# A minibinder against a Streptosporangiaceae integrase

The binder covered a largely helical surface on a site-specific integrase from Streptosporangiaceae, where hydrophobic side chains lay among charged and polar ones. A structure prediction model produced every pose and outcome described here; none was measured at the bench.

Target sequence: MTASYDVKFFEITRNKSSKTPSYVVRWSVARKRSSKTYRTKALAESFLSHLRQAAKRGEAFDVDSGLPTSMIKAKDARSVLEFAQAFIEMKWPHAAAKSRDSMSDALATVLPALTKDRAGRPDARELRTILRKLLLLPEDKRSTVPQQHTAAVAWMKAASLDLANLEEAKTVRLALHALTLCLDGKAAASTTIARKRAFFHALLEYAVELCQRRPNSDPLTTSES

Starting binder sequence: MPEEELEEAFQEIIEYARKKKGSPNGNIVAVLKMLLALLDHMEHFTEEELEDIYDKFLERLNR

Modelled complex:
Amino acid sequence: MTASYDVKFFEITRNKSSKTPSYVVRWSVARKRSSKTYRTKALAESFLSHLRQAAKRGEAFDVDSGLPTSMIKAKDARSVLEFAQAFIEMKWPHAAAKSRDSMSDALATVLPALTKDRAGRPDARELRTILRKLLLLPEDKRSTVPQQHTAAVAWMKAASLDLANLEEAKTVRLALHALTLCLDGKAAASTTIARKRAFFHALLEYAVELCQRRPNSDPLTTSES
Amino acid sequence: MPEEELEEAFQEIIEYARKKKGSPNGNIVAVLKMLLALLDHMEHFTEEELEDIYDKFLERLNR
């Protein structure tokens, strides 16, 4: 791991040579130059501001990526639960009440399968309850965690697979197992499995979009301040 | 043909990962894209077949 406090920031420049104007943030870490391009000035300014704030807080920057340690760690620490919470935040304002319930319910049946093997696992009913009623709601709709569920909520947050865990071969088995119960063709199960697959597919599509579209200067819904 | 469609997706995602080598999210995006491709074709394969395809994908991704 190579980190440095030798960071220089340059003014945002507008790239006028492209068909669509773009805005370039340039900086250096230990004299290694880095740049990142944004479609809007506001996005470029927001990114640069986060870099300046990290430097002002005295954070070291990783020489290889050019990013402050907090931005690297936050990306590596994002979990399936955190992505699901961000997905809920994004979808909730535009969804009808029945769609909101269906979305939270479907994800609440899938997410418990996407967890680490960790001591103290709550029973399946409690996990579904805390996900449906507490964790898979928009932040402004979440009630205070009842005392009887504090251990289960803490367990779920700690046990949810990180994105790095998706790079392990066993992850596909866990994901498919969460969905495959209805592949046996039973009529009562097929509509439930189709719903779970559709919302899980949409969650994964959202995760792709988020990871591709912009560098995330803040962890997705993991800032608890 | 589902087998050919999944193989085409596999190769496209590997090429994407090669182009994105060194980016902070390149591998994660490739993994997510592969999971999506597996979901798109899951009714045509057993769980065991899909796991094997994914394992081979991860081997190629990490080369």
């Amino acid at each position: 791991m190579t980190a440095s406090y030798d960071v220089k920031f340059f003014e945002i420049t507008r790239n006028k040579s492209s068909k669509t104007p773009s805005y370039v943030v340039r900086w250096s870490v230990a004299r290694k130059r880095s740049s990142k391009t944004y479609r809007t000035k506001a996005l470029a300014e927001s990114f640069l501001s986060h870099l300046r704030q990290a430097a002002k807080r005295g954070e070291a920057f990783d020489v290889d990526s050019g990013l402050p340690t907090s931005m690297i760690k936050a990306k590596d620490a994002r979990s399936v639960l955190e992505f699901a919470q961000a997905f809920i935040e994004m979808k909730w304002p535009h969804a009808a009440a029945k769609s909101r319930d269906s979305m939270s319910d479907a994800l609440a049946t899938v997410l418990p399968a996407l967890t680490k093997d960790r001591a103290g696992r709550p029973d399946a009913r409690e996990l579904r309850t805390i996900l449906r009623k507490l964790l898979l709601l928009p932040e402004d709709k979440r009630s205070t965690v009842p005392q009887q569920h504090t251990a289960a909520v803490a367990w779920m947050k700690a046990a949810s697979l990180d994105l790095a865990n998706l790079e392990e071969a066993k992850t596909v088995r866990l994901a498919l197992h969460a969905l495959t119960l209805c592949l046996d063709g039973k009529a009562a199960a097929s509509t439930t499995i189709a719903r779970k697959r559709a919302f899980f597919h949409a969650l994964l599509e959202y995760a792709v979009e988020l990871c591709q579209r912009r560098p995330n200067s803040d962890p997705l819904t993991t800032s608890e301040s | 043909m589902p087998e050919e469609e999944l193989e085409e997706a596999f190769q496209e995602i590997i090429e994407y990962a090669r182009k994105k080598k060194g980016s902070p999210n390149g591998n994660i995006v490739a993994v997510l894209k592969m999971l999506l491709a597996l979901l798109d074709h899951m009714e045509h394969f057993t769980e065991e077949e899909l796991e094997d395809i994914y394992d081979k994908f991860l081997e190629r991704l990490n080369r």

In the 63-residue binder, helix 2 ran along the target's Leu166, Phe200, Leu204 and Val208, while helix 3 lay against its Ala169, Arg173 and Leu176. Below, residues numbered up to 63 are the binder's and all higher numbers are the target's. In each round, a script mutated the best design so far, the incumbent, and the variant was compared with it.

## Round 1: Val31Leu

Val31, in helix 2, packed against the target's Leu166 and Glu167. Leucine there made a better predicted binder, which became the incumbent. Leu31 kept both partners, while the binder's Leu32 gained contact with Leu166 and its Leu35 with Phe200. The longer side chain, also better suited to a helix, probably helped this hydrophobic face settle.

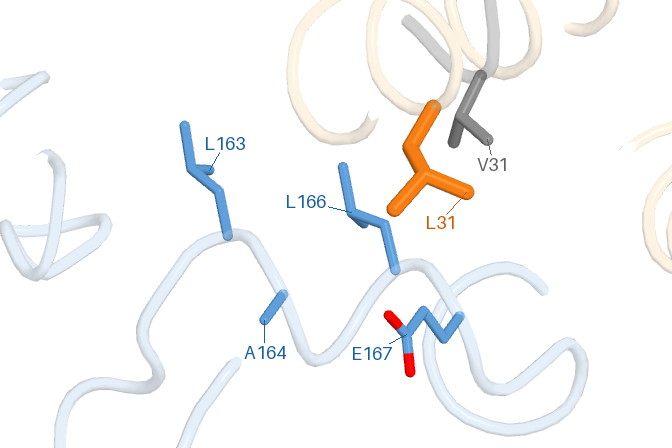
Val31Leu near the target's Leu166 and Glu167, with the old side chain gray, the new one orange and target residues blue. Each close-up shows one of several predicted models, with close polar atoms joined by dashes; the description keeps to bonds found in a majority of the models.

## Round 2: Leu39Tyr

Leu39, further along helix 2, sat among the target's Leu176, Arg197, Phe200 and His201. The calculation strongly disfavored tyrosine. Tyr39 reached Leu179 and hydrogen-bonded to the Arg197 backbone but left Leu176 and Phe200, and the binder's Glu43 lost its salt bridge to Arg197. The rigid ring apparently fitted poorly enough to disturb its neighbors.

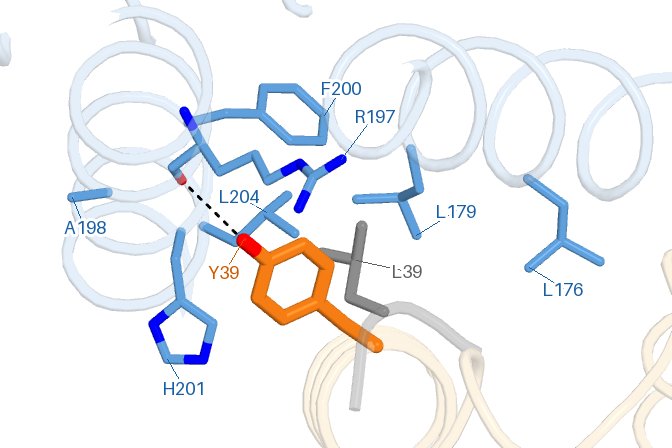
Leu39Tyr with the target's Leu176, Leu179, Arg197, Phe200 and His201.

## Round 3: Asp55Lys

Asp55, in helix 3, rested on the target's Ala169. Reversing its charge left the prediction about level, and the incumbent stayed. Lys55 touched the same alanine, although the binder's Leu58 no longer did. With no charged partner in contact, the sign of this side chain probably mattered little.

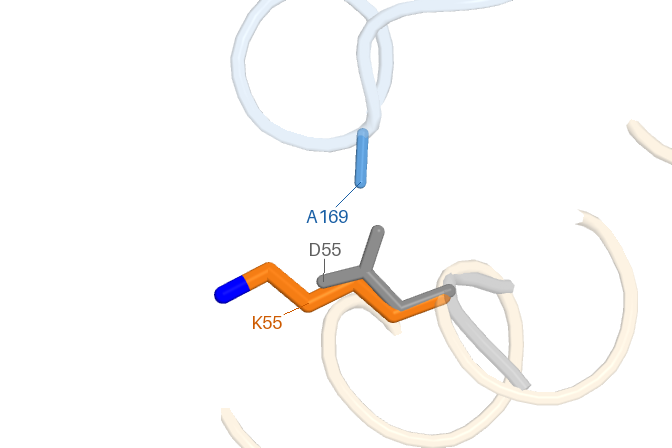
Asp55Lys beside the target's Ala169.

## Round 4: Asn25Phe, Lys33Ala, Glu43Asp, Glu47Asp

Asn25, in the loop before helix 2, touched the target's Cys211 and hydrogen-bonded to its backbone. Lys33 grazed Gln212, Glu43 formed a salt bridge with Arg197, and Glu47 hydrogen-bonded to His177. The variant was a much poorer predicted binder and was dropped.

Both aspartates kept those polar links, and Ala33 had no lasting contact. Phe25 lay against Cys211 and Arg214 but could not supply asparagine's hydrogen bond. That loss may have contributed, though no mutation was tested alone.

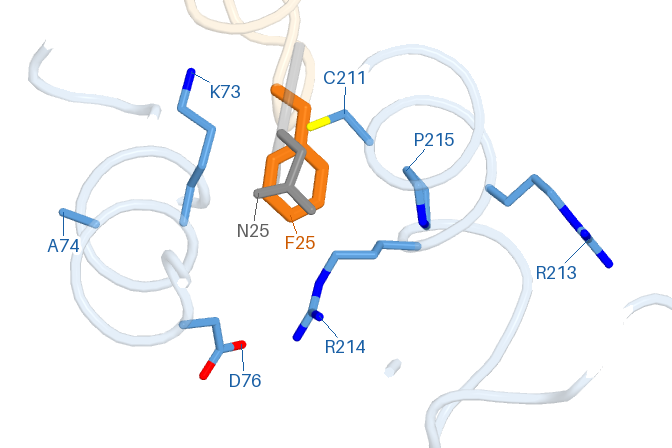
Asn25Phe near the target's Cys211 and Arg214.

## Round 5: Asn25Val, Leu39His, Glu48Asp, Leu58Phe

Asn25 bonded to the target's Cys211 backbone, and Leu39 occupied the site by Phe200. In helix 3, Glu48 brushed Arg173, while Leu58 lay on Glu167 and Ala169. This combination was heavily disfavored by the calculation. The model could not place the variant reliably, so there were no new contacts to read. A polar ring in Leu39's largely hydrophobic site was one plausible cause among several.

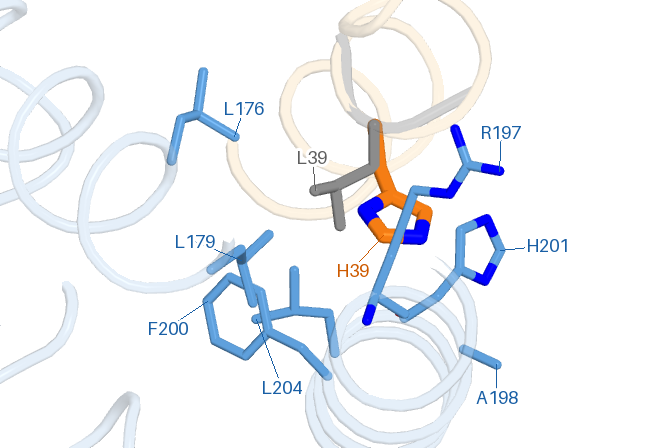
Leu39His, with the variant laid onto the earlier design's pose, near the target's Leu176, Arg197, Phe200 and His201.

## Round 6: Asn27Leu, Leu39Met, Glu47Leu, Glu48Ala

Asn27 and Glu48 only skimmed the target's Glu167 and Arg173, respectively. Leu39 held its site by Phe200, and Glu47 bonded to His177. Predicted binding was essentially unchanged, so the incumbent remained.

Leu27 settled on Glu167, Leu47 touched Leu176 and His177, and Ala48 made no stable contact. Met39 kept Arg197, Phe200 and His201 while trading Leu176 for Leu179, suggesting that a flexible hydrophobic chain could fit. Asn25's hydrogen bond disappeared, so either it was dispensable or gains elsewhere offset it.

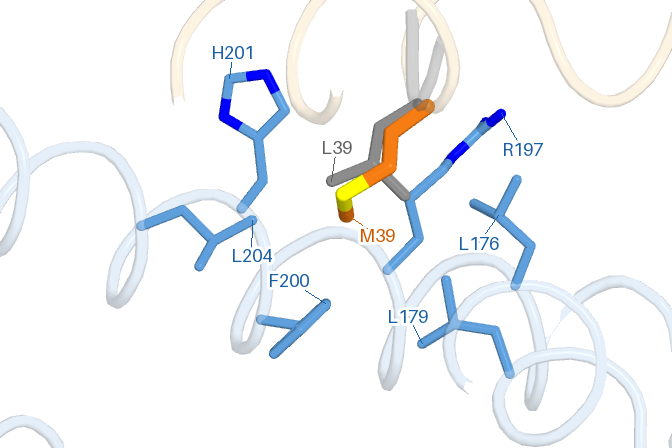
Leu39Met among the target's Leu179, Arg197, Phe200 and His201.

## Round 7: Val29Ile, Leu36Met, Glu48Asp, Asp55Lys

In helix 2, Val29 touched the target's Cys211 and Gln212, and Leu36 lay across His201, Leu204 and Glu205. In helix 3, Glu48 grazed Arg173 and Asp55 met Ala169. The calculation favored the variant, and all four mutations passed into the new incumbent.

Ile29 additionally reached Val208, and Asp48 formed a salt bridge with Arg173, while Met36 and Lys55 kept their predecessors' partners. Fuller hydrophobic packing or the new charge pair could have helped. Credit could not be assigned, although Asp55Lys alone had been neutral.

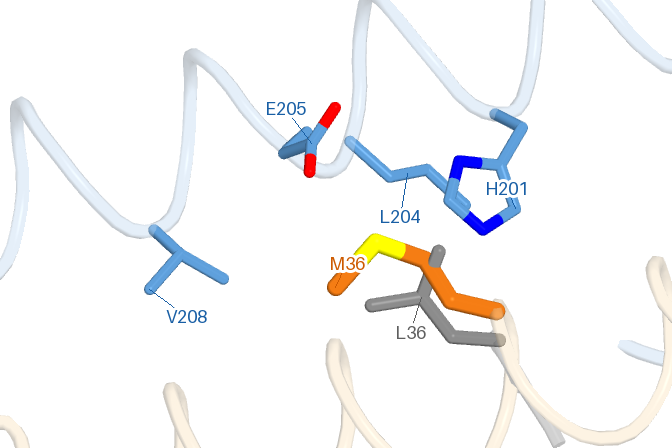
Leu36Met against the target's His201, Leu204, Glu205 and Val208.

## Round 8: Glu47Ala

In the new incumbent, Glu47 paired with the target's Arg173 while also packing against and hydrogen-bonding to His177. Trimming it to alanine gave a poorer predicted binder. Ala47 touched only Arg173, without a salt bridge. Since leucine had been tolerated in round 6 and still reached His177, lost packing may have mattered alongside the lost polar bonds.

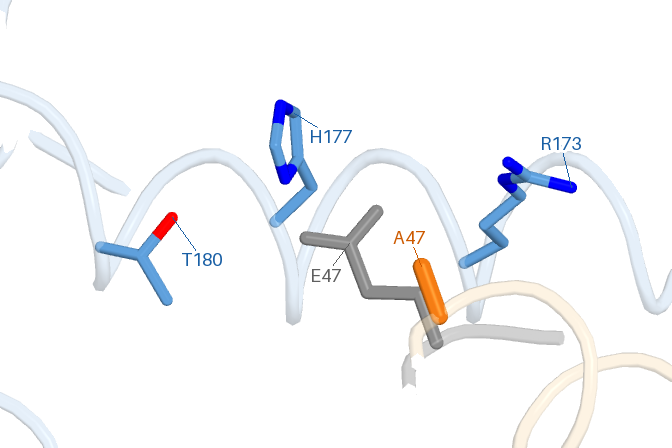
Glu47Ala with the target's Arg173, His177 and Thr180.

## Round 9: Leu58Phe

Leu58, late in helix 3, lay on the target's Glu167 and Ala169. Phenylalanine, this time on its own, was disfavored by the calculation. It retained only Glu167, and the binder's Leu32 slipped off Leu166. The ring may have been too bulky for this edge of the interface.

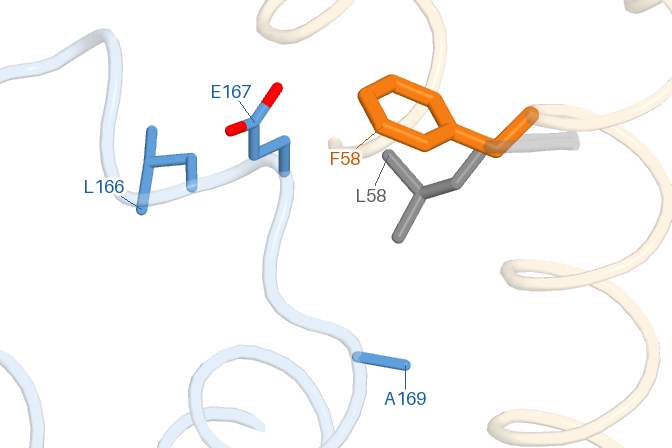
Leu58Phe near the target's Leu166, Glu167 and Ala169.

## Round 10: Ile29Tyr

Ile29 nestled against the target's Val208, Cys211 and Gln212. With tyrosine in its place, the design was a far poorer predicted binder. Tyr29 lost Cys211, while the binder's Leu32 parted from Leu166 and its Leu58 from Ala169. A site that had accepted valine and isoleucine seemingly lacked room for a large ring.

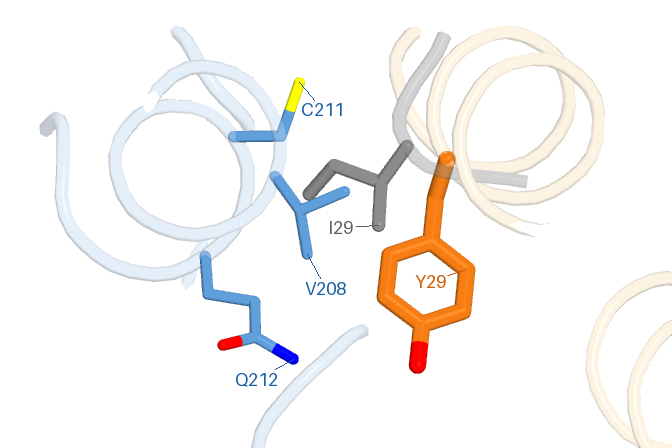
Ile29Tyr beside the target's Val208, Cys211 and Gln212.

## Round 11: Glu51Gly

Glu51, midway along helix 3, lay against the target's Arg173 and formed a salt bridge with it. The calculation disfavored glycine, which made only glancing contact with the arginine. Glu47's bridge to Arg173 also vanished, as did Tyr54's packing on Leu166. The cost probably combined the missing side chain with glycine's tendency to loosen helices.

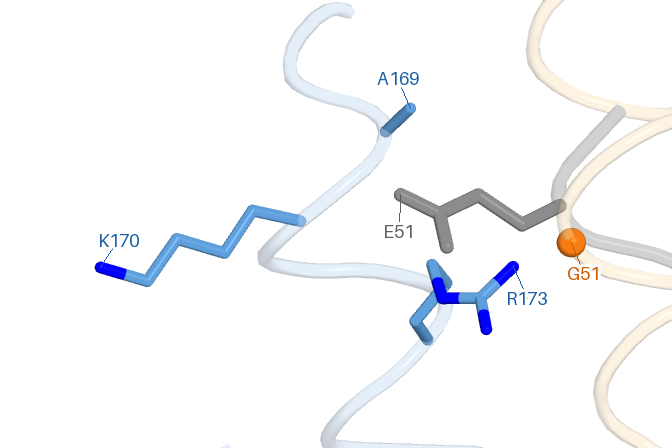
Glu51Gly near the target's Ala169, Lys170 and Arg173.

## Round 12: Pro24Glu, His41Phe, His44Tyr, Leu58Val

Pro24, His41 and His44 had no persistent contact with the target, whereas Leu58 touched Glu167 and Ala169. The variant was neither favored nor disfavored, and it was not kept.

Glu24 just reached Ala164, and the new aromatics stayed unengaged. Val58 kept only Glu167, and Leu32 left Leu166. Those same losses had accompanied Leu58Phe, so they could not by themselves explain that round's result.

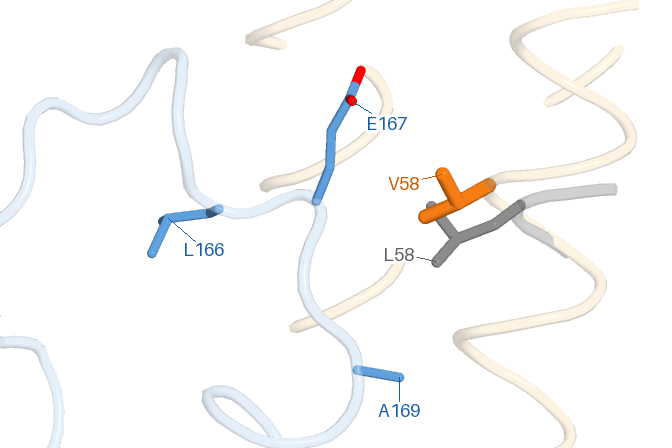
Leu58Val by the target's Leu166, Glu167 and Ala169.

## Round 13: Ser23Asp

Ser23, in the loop before helix 2, made no regular contact with the target. Aspartate left predicted binding about where it was, and the incumbent stood. Asp23 found no partner either, presumably leaving its charge in solvent.

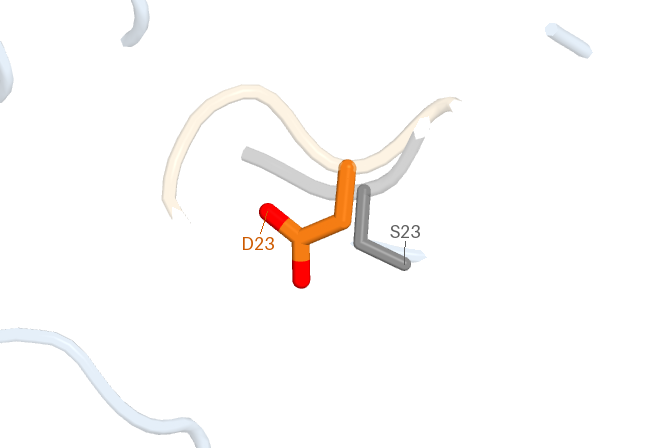
Ser23Asp, with the old binder laid onto the new pose and no target residue close enough to draw.

## Round 14: Lys20Asn, Leu35Ile, Glu47Leu, Tyr54Arg

Lys20, in helix 1, had no consistent target contact. Leu35 packed against the target's Leu166, Phe200 and Leu204, and Glu47 engaged Arg173 and His177. Tyr54 covered Leu166, Ala169 and Val172 and hydrogen-bonded to the Leu166 backbone. A much poorer predicted binder resulted.

Asn20 remained unengaged, Ile35 exchanged Phe200 for Val172, and Leu47 lay on Leu176 and His177. Arg54 left Leu166 and bonded to the Glu167 backbone, while Glu51 lost Arg173. Disrupted hydrophobic packing and a new positive charge near Arg173 were both plausible causes, but neither was isolated.

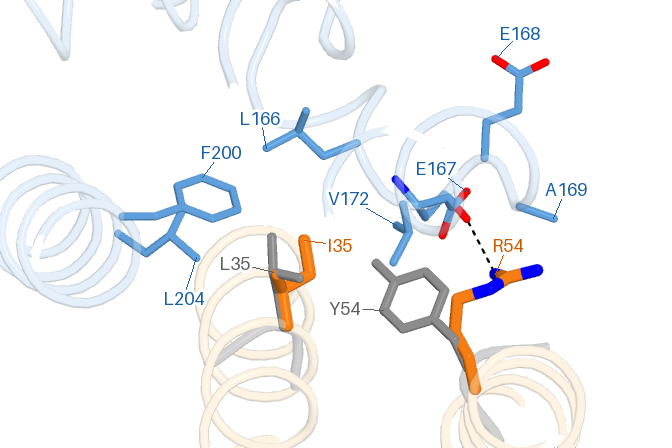
Leu35Ile and Tyr54Arg with the target's Leu166, Glu167, Val172, Phe200 and Leu204.

## Round 15: Asp48Ser

Asp48 formed a salt bridge with the target's Arg173. Serine made a comparable predicted binder and did not displace the incumbent. Ser48 hardly reached the arginine, and Glu47's bridge was lost too. Both bridges therefore seemed expendable, perhaps because Glu51 still paired with Arg173.

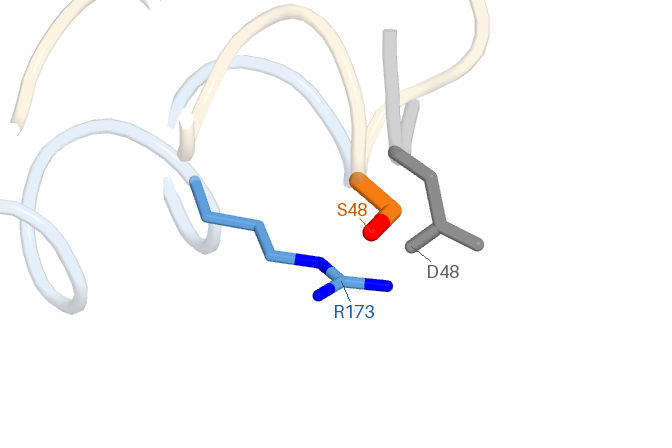
Asp48Ser beside the target's Arg173.

## Round 16: Leu39Tyr

Leu39 still sat among the target's Leu176, Arg197, Phe200 and His201, now in the round 7 design. Tyrosine was again strongly disfavored by the calculation. It shifted toward Leu179 and Leu183 and left Leu176 and His201, while the binder's Leu35 lost Leu166 and Phe200. Similar outcomes in two backgrounds suggested that the ring itself was the problem.

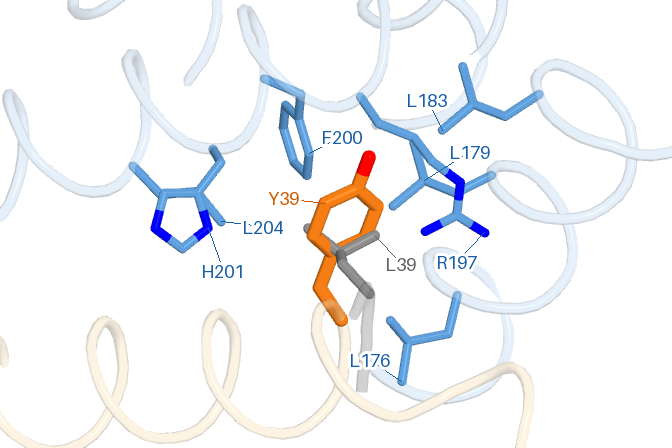
Leu39Tyr amid the target's Leu176, Leu179, Leu183, Arg197, Phe200 and His201.

## The best design and what the target wants

The round 7 design finished as the best, carrying Val29Ile, Val31Leu, Leu36Met, Glu48Asp and Asp55Lys. It was a far better predicted binder than the start, with a confidently modelled interface.

Final binder sequence: MPEEELEEAFQEIIEYARKKKGSPNGNIIALLKMLMALLDHMEHFTEDELEDIYKKFLERLNR

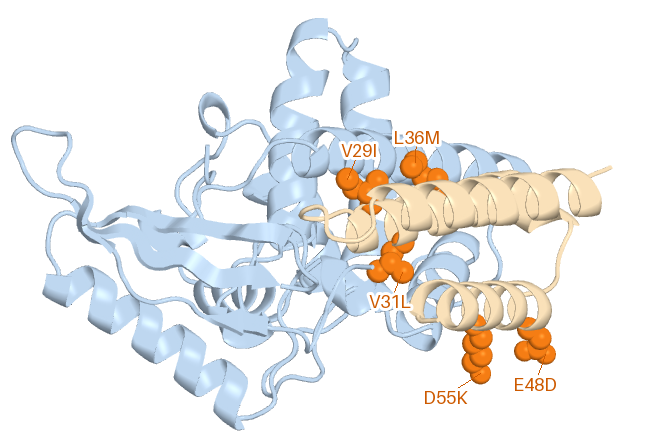
The whole final complex, with the target pale blue, the binder pale orange and side chains that differ from the start as orange spheres.

The predictions favor a non-aromatic hydrophobic stripe on binder helix 2: isoleucine at 29 against the target's Val208, leucine at 31 against Leu166, and leucine at 39 against Leu176 and Phe200, with methionine a possible substitute there. Leu32, Leu35 and Met36 complete the stripe, though none was changed alone.

On helix 3, they favor glutamate at 51 facing the target's Arg173 and a side chain at 47 long enough to reach His177. Tyr54 over Leu166 and Val172 looks worth keeping, on less direct evidence. Binder positions 23, 48 and 55 appear permissive. The calculations argue against large rings at 29, 39 and 58, alanine at 47 and glycine at 51.